# Nanobody recognition of reductive dehalogenase subunit A

The target was bacterial reductive dehalogenase subunit A, possibly a single domain of it.

Target sequence: MTVTRFQDFPLADRDREWDGDSAEQRVRKWAGAEDEPNAAYRDAHVWYDGEKPENFTSYKLLFADVIGGELKAVPRAVMAAGNVMQGGRGGVDLPPGDIDRVKNHLARYYQKMGETAPWDR

Starting nanobody, numbered sequentially: QVQLQESGGGLVEAGGSLRLSCLGSGLIFSRLVMGWFRQAPGKEREFVASISWEGGRTNYADSVKGRFTISRDNAKNTVYLQMSSLKPEDTAVYYCAGLSPRNNEVWGQGTQVTVSS

All structures and binding outcomes described here were computational predictions, and none was measured.

1. The first mutant carried G55T in the nanobody's CDR2. The starting design could not be placed reliably on the target, so Gly55 had no assignable partners. The mutation was predicted to strengthen binding, and the mutant became the parent sequence. Thr55 lay against Asp93 in a target loop and hydrogen-bonded to it, probably supplying an anchor that glycine could not.

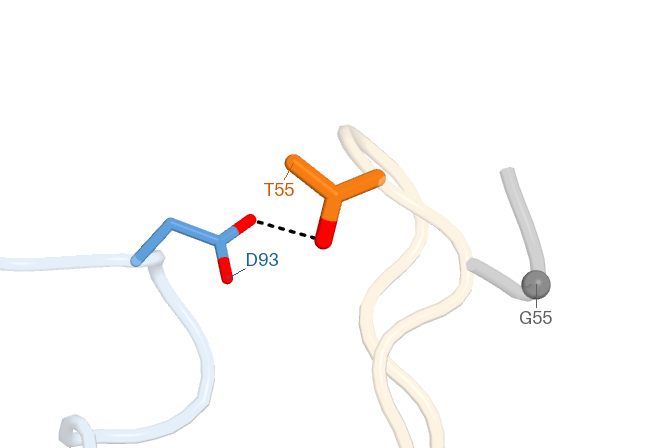
G55T near target Asp93, with the old binder laid onto the new pose; in close-ups the old side chain is gray, the new one orange and the target's residues blue. In every panel, a dashed line is a polar contact in that particular model; a bond that most other predictions lack is treated as absent in the text.

2. N103S shortened a CDR3 residue that had touched target Leu61 and Ala81 and made hydrogen bonds involving backbone atoms with Trp18 and Leu62. Predicted binding was essentially unchanged, and the parent sequence was kept. Ser103 only grazed target Trp18 and Ala80, and the nanobody shifted. New contacts from its Pro101 and Arg102 may have offset the loss of CDR2 hydrogen bonds to target Asp93.

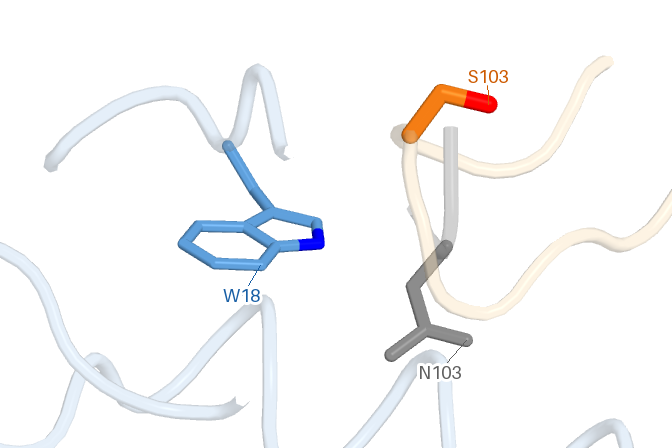
N103S near target Trp18, with the old binder laid onto the new pose.

3. R102L and N103L placed adjacent leucines in CDR3. Arg102 had formed salt bridges with Asp21 and Glu24 on a target helix, while Asn103 had hydrogen-bonded to target Trp18 and Leu62. The pair was predicted to weaken binding and was discarded. No dependable complex emerged. Leucine can form neither salt bridges nor side-chain hydrogen bonds, so either mutation could have been responsible.

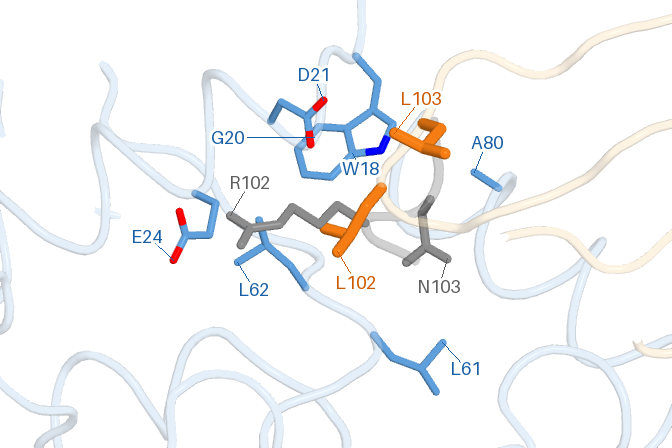
R102L and N103L with target residues including Trp18, Asp21, Glu24 and Leu62.

4. T55G and R57Y altered two CDR2 partners of target Asp93. Thr55 had hydrogen-bonded to it, and Arg57 had formed a salt bridge with it despite lying near target Arg89. Binding was predicted to weaken greatly, so the parent sequence stood. The mutant had no well-defined position on the target, plausibly because it had given up both a hydroxyl and a positive charge beside the aspartate.

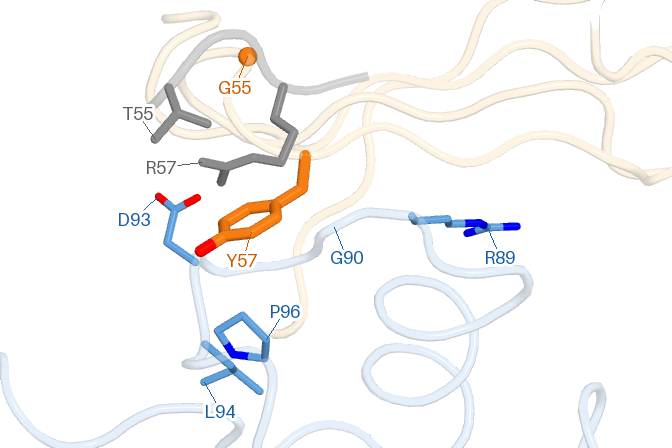
R57Y and T55G with target residues including Arg89 and Asp93.

5. The next mutant combined V33I, S52F and N104T. Val33 in CDR1 had rested on target Gly91, and Ser52 in CDR2 had hydrogen-bonded to Asp93 and the Gly91 backbone. Asn104 in CDR3 had touched target Asp19 and bonded to the Gly20 backbone. A large loss of binding was predicted, and the mutant was dropped. Its placement was uncertain. Phenylalanine may have crowded a site suited to a small hydroxyl, although the mutations could not be judged separately.

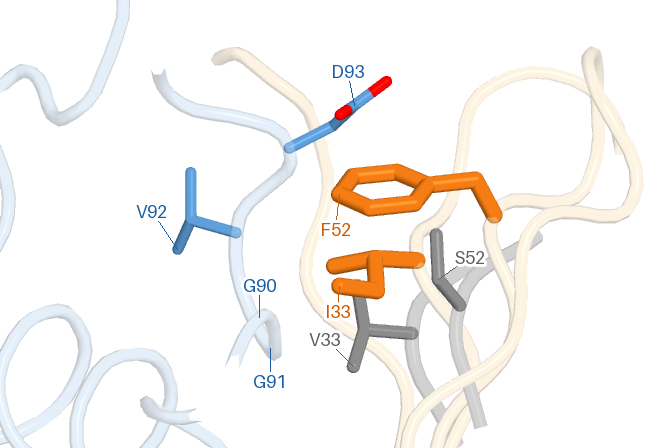
S52F and V33I with target Gly90, Gly91, Val92 and Asp93.

6. T55N and N104W replaced nanobody residues that had hydrogen-bonded to target Asp93 and the Gly20 backbone, respectively. Together they were predicted to weaken binding severely, and neither was retained. The model offered no trustworthy arrangement. A bulky indole may have fitted poorly against the target backbone, but the altered geometry at position 55 could also have contributed.

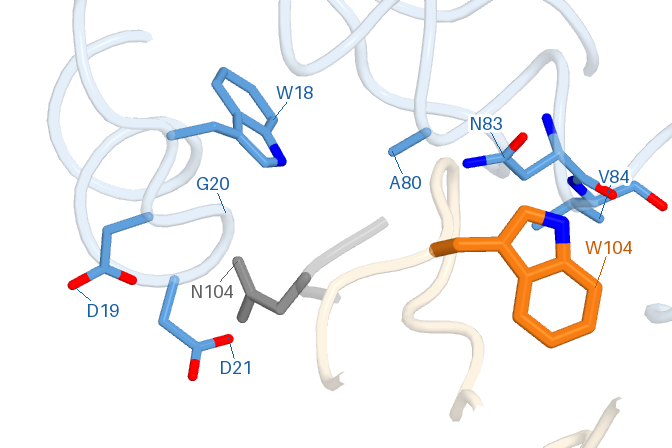
N104W near target Asp19 and Gly20, with the mutant laid onto the earlier design's pose.

7. E105G removed a CDR3 side chain that had lain against Ala80 and hydrogen-bonded to Asn83 on a second target helix. This mutation alone was predicted to weaken binding sharply and was rejected. The nanobody no longer had a clear docking position. Loss of the hydrogen bond was one likely cause, and the added flexibility of glycine was another.

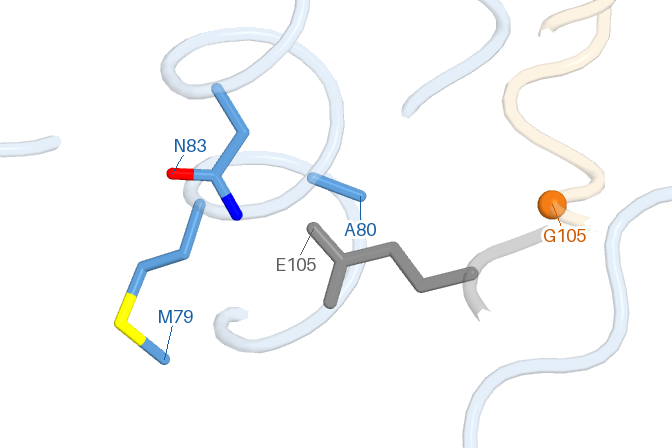
E105G with target Met79, Ala80 and Asn83.

8. T55S took the methyl group from nanobody Thr55, which had both touched and hydrogen-bonded to target Asp93. The prediction showed no appreciable change in binding, and threonine stayed. Ser55 preserved the hydrogen bond without the close packing, suggesting that the hydroxyl was the useful part of the side chain.

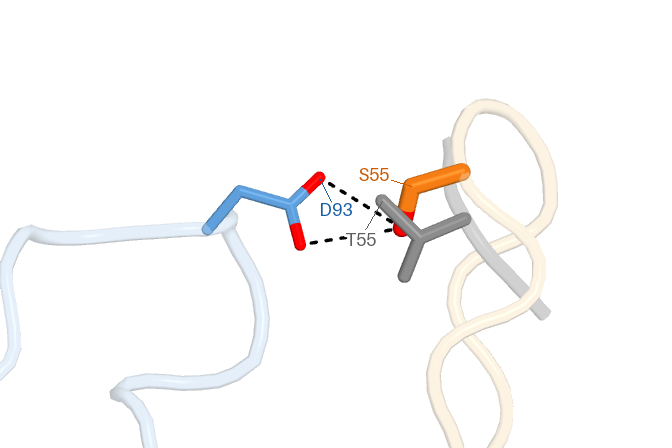
T55S beside target Asp93.

9. L99I, R102S and N104Y were introduced together in CDR3. Leu99 had rested on target Asn83 and Val84, Arg102 had paired with Asp21 and Glu24, and Asn104 had bonded to the Gly20 backbone. The combination was predicted to weaken binding markedly and was set aside. No credible complex remained. Lost charge pairing at 102 and aromatic bulk at 104 were both plausible causes.

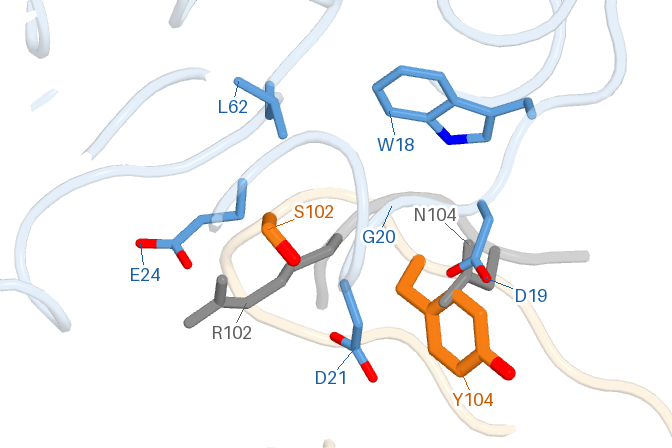
R102S and N104Y with target residues including Asp19, Gly20, Asp21 and Glu24.

10. E105A left only a methyl group where nanobody Glu105 had reached target Ala80 and Asn83. Predicted binding fell steeply, and the glutamate was kept. This mutant also lacked a reliable binding mode. Since alanine fared as glycine had, the missing side chain and its hydrogen bond seemed a better explanation than loop flexibility.

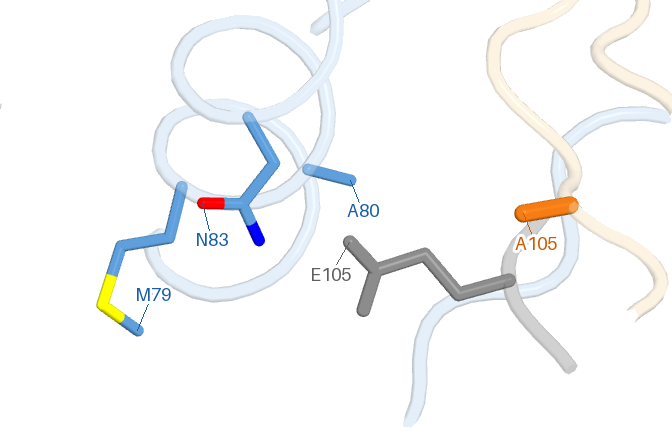
E105A with target Met79, Ala80 and Asn83.

11. L99I alone moved the branch point of the CDR3 side chain lying on target Asn83 and Val84. It was predicted to strengthen binding and entered the parent sequence. Ile99 touched the same residues, so the contacts did not explain the gain. The result did suggest that the loss in the ninth mutant had come from position 102, position 104 or both.

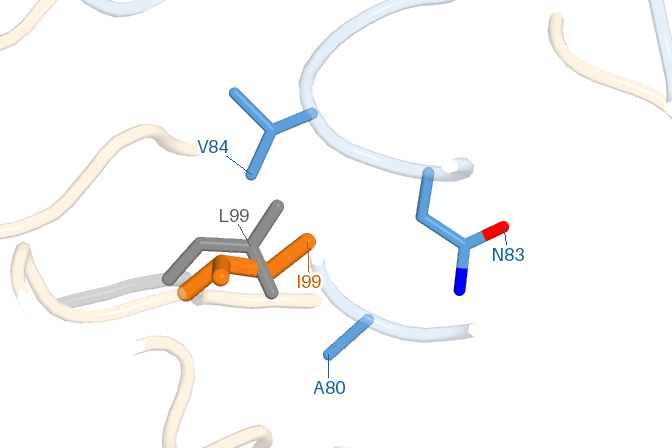
L99I with target Ala80, Asn83 and Val84.

12. P101F, N103G and N104E remodelled the middle of CDR3. Pro101 had brushed target Leu61. Asn103 had bonded to target Trp18 and Leu62 and touched Ala80 and Ala81, while Asn104 had bonded to the Gly20 backbone. Much weaker binding was predicted, and the parent sequence was retained. The complex was poorly defined. Removing proline and adding glycine may have loosened the loop, and Glu104 may have been repelled by target Asp19 and Asp21.

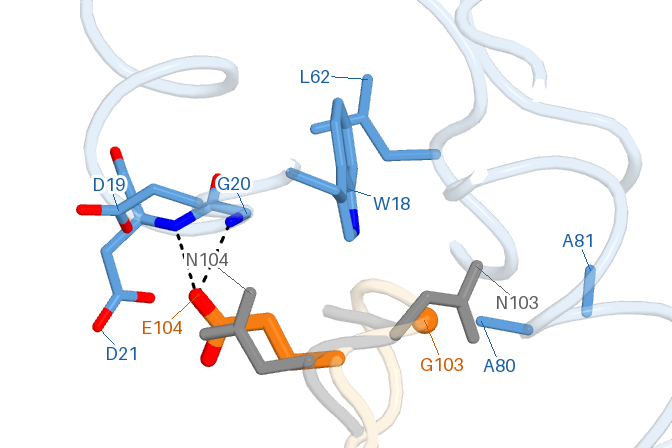
N104E and N103G with target residues including Trp18, Asp19, Asp21 and Leu62.

13. N103S was tested again, now alongside Ile99. Nanobody Asn103 had been engaging target Trp18, Leu62, Ala80 and Ala81. This time the mutation was predicted to weaken binding greatly, and it was not adopted. The nanobody could not be positioned with any certainty. The same mutation had been neutral alongside Leu99, so its effect apparently depended on the surrounding sequence.

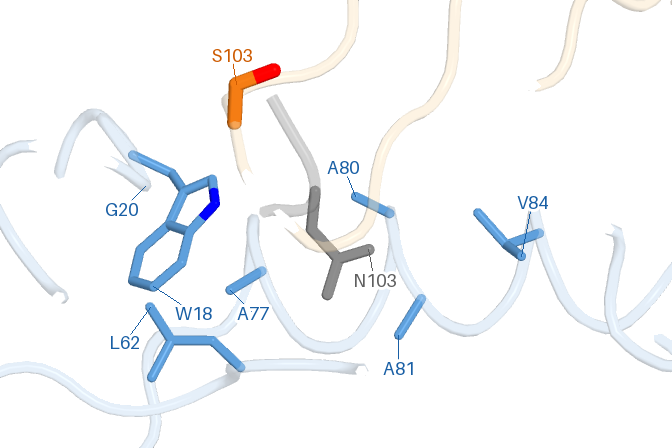
N103S near target Trp18, Leu62, Ala80 and Ala81, with the mutant laid onto the earlier design's pose.

14. V33D was paired with N103S. Nanobody Val33 had rested on target Gly91, and Asn103 had the contacts just described. The pair was predicted to strengthen binding, and both mutations were carried forward. Asp33 hydrogen-bonded to the backbone of target Asp93, while Ser103 kept the bonds to Trp18 and Leu62. Nanobody Phe37 gained contact with target Val84, and Phe47 and Ser50 with Gly90, although some CDR2 packing was lost. Only V33D distinguished this mutant from the preceding one, so the aspartate accounted for the recovery, probably by securing the target loop through its backbone.

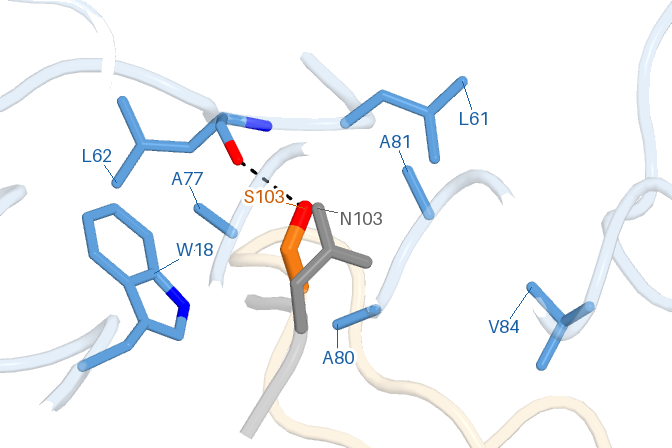
N103S with target residues including Trp18, Leu61 and Leu62.

15. S52M lengthened a CDR2 residue that had sat against target Asp93 and hydrogen-bonded to it. The mutation was predicted to weaken binding drastically, and serine was retained. No convincing complex was obtained. Like phenylalanine earlier, methionine added bulk and removed the hydroxyl, which suggested that this site needed a small hydrogen-bond donor.

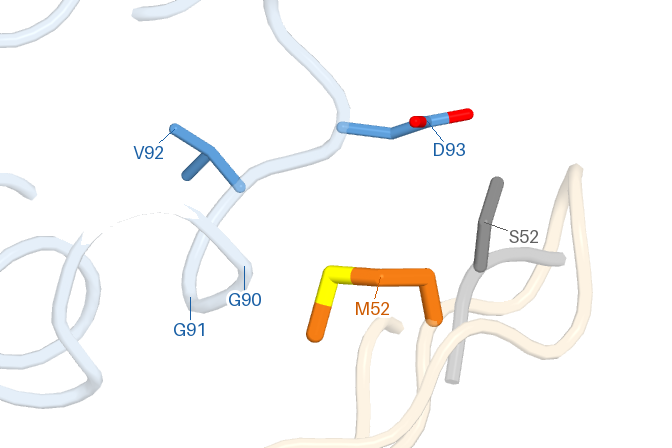
S52M with target Gly90, Gly91, Val92 and Asp93.

16. L32Y in CDR1 and W53G in CDR2 were combined with I99L in CDR3. Leu32 and Trp53 had made no persistent contact with the target, while Ile99 had touched Val84. Binding was predicted to strengthen greatly, and this mutant became the parent sequence. The restored Leu99 covered target Ala80, Ala81 and Val84, and nanobody Glu105 settled against Asn83. Tyr32 and Gly53 had no lasting target partners but may have influenced loop shape. The gain could not be assigned to any one mutation, particularly as isoleucine had earlier been preferred at 99.

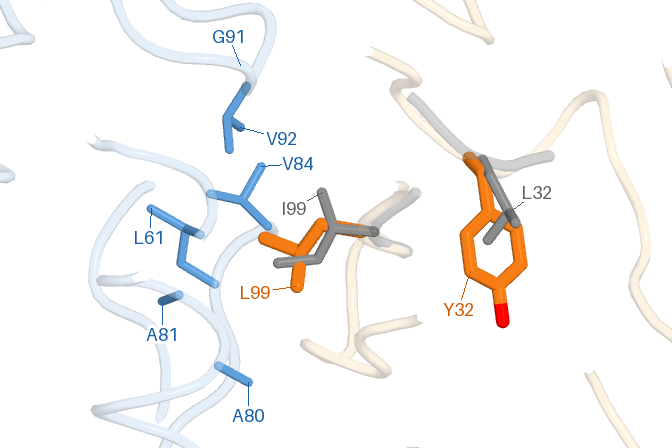
I99L and L32Y with target residues including Ala80, Ala81, Val84 and Val92.

17. F29L replaced a CDR1 residue that had made no sustained contact with the target. Predicted binding stayed about level, and the parent sequence was unchanged. Leu29 likewise found no regular partner, consistent with a position outside the interface.

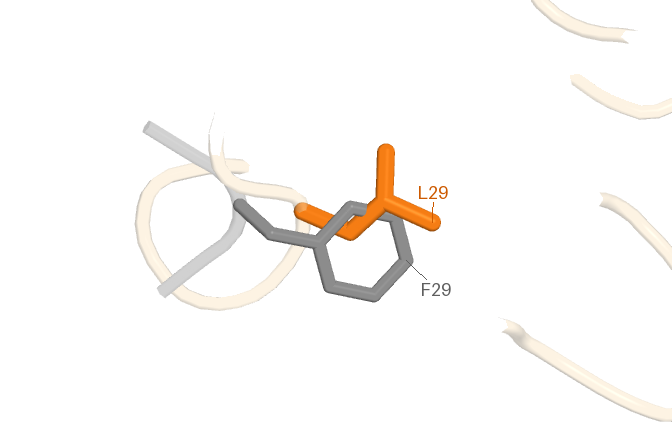
F29L, with no target residue close enough to be drawn.

18. R102Q and E105K changed two charges in CDR3. Arg102 had paired with target Asp21 and Glu24, near Arg28, and Glu105 had touched target Ala80 and hydrogen-bonded to Asn83. The mutant was predicted to bind far more weakly and was discarded. It had no dependable orientation. Glutamine could not sustain salt bridges, and lysine could not accept a hydrogen bond as glutamate did, so either mutation might have sufficed.

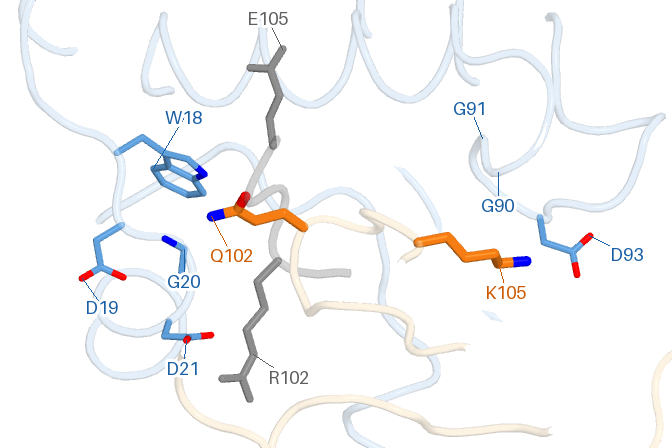
R102Q and E105K with target residues including Trp18, Asp19, Gly20 and Asp21.

19. L99F put an aromatic ring where nanobody Leu99 had covered target Ala80, Ala81 and Val84. It was predicted to weaken binding, and leucine was kept. Phe99 touched target Asn83 and Val84 but left the alanines. Nanobody Phe37 lost contact with target Val84, and Phe47 moved from Gly90 to Gly87. The ring probably disturbed the neighbouring fit by more than a new salt bridge from nanobody Glu54 to target Lys60 could repay.

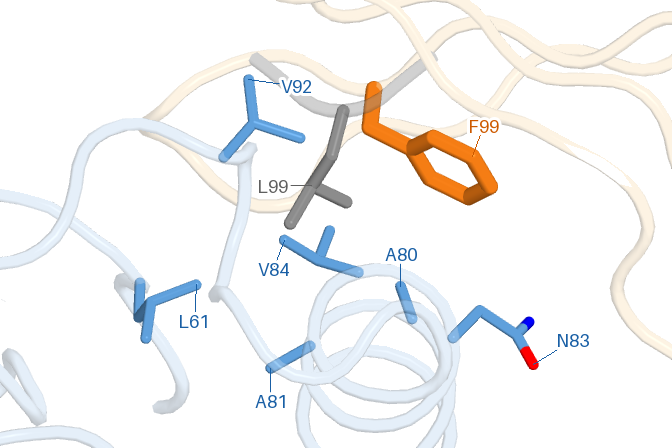
L99F with target residues including Ala80, Ala81, Asn83 and Val84.

The sixteenth mutant was the best design overall. It differed from the start by L32Y, V33D, W53G, G55T and N103S, was predicted to bind far more strongly, and had a confidently modelled interface.

Final sequence: QVQLQESGGGLVEAGGSLRLSCLGSGLIFSRYDMGWFRQAPGKEREFVASISGETGRTNYADSVKGRFTISRDNAKNTVYLQMSSLKPEDTAVYYCAGLSPRSNEVWGQGTQVTVSS

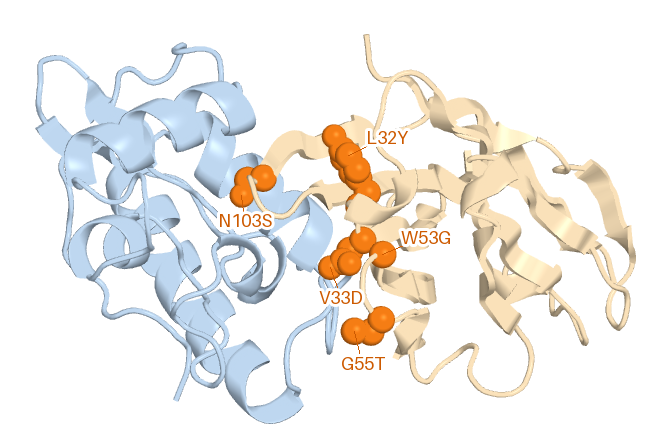
The final complex, with the target pale blue, the binder pale orange and the side chains that differ from the start as orange spheres.

At the target loop from Arg89 to Asp93, the predictions favored polar partners. Asp93 was met by small hydroxyl residues on the nanobody, serine at 52 and threonine or serine at 55, and by the positive charge of Arg57. Nanobody Asp33 and Ser50 bonded to the loop's backbone, and Asn59 to target Arg89.

On the helix bearing target Ala80, Ala81, Asn83 and Val84, the predictions favored a branched aliphatic residue at nanobody position 99, with the choice of leucine or isoleucine apparently depending on context. They also favored Glu105 as a hydrogen-bond partner for Asn83. Framework Phe37 and Trp107 added aromatic packing on this helix, as Phe47 did on the adjoining loop.

The best design paired nanobody Arg102 with target Asp21 and Glu24, and used Pro101, Ser103 and Asn104 for hydrogen bonds involving backbone atoms around target Trp18, Gly20, Leu61 and Leu62. Serine at 103 was part of an improvement only when accompanied by Asp33. The clearest things to avoid, by these predictions, were bulk at 52, an aromatic ring at 99 and truncation of Glu105. Every mutant that replaced Arg57, Pro101, Arg102 or Asn104 also had weaker predicted binding, although those positions were never changed alone.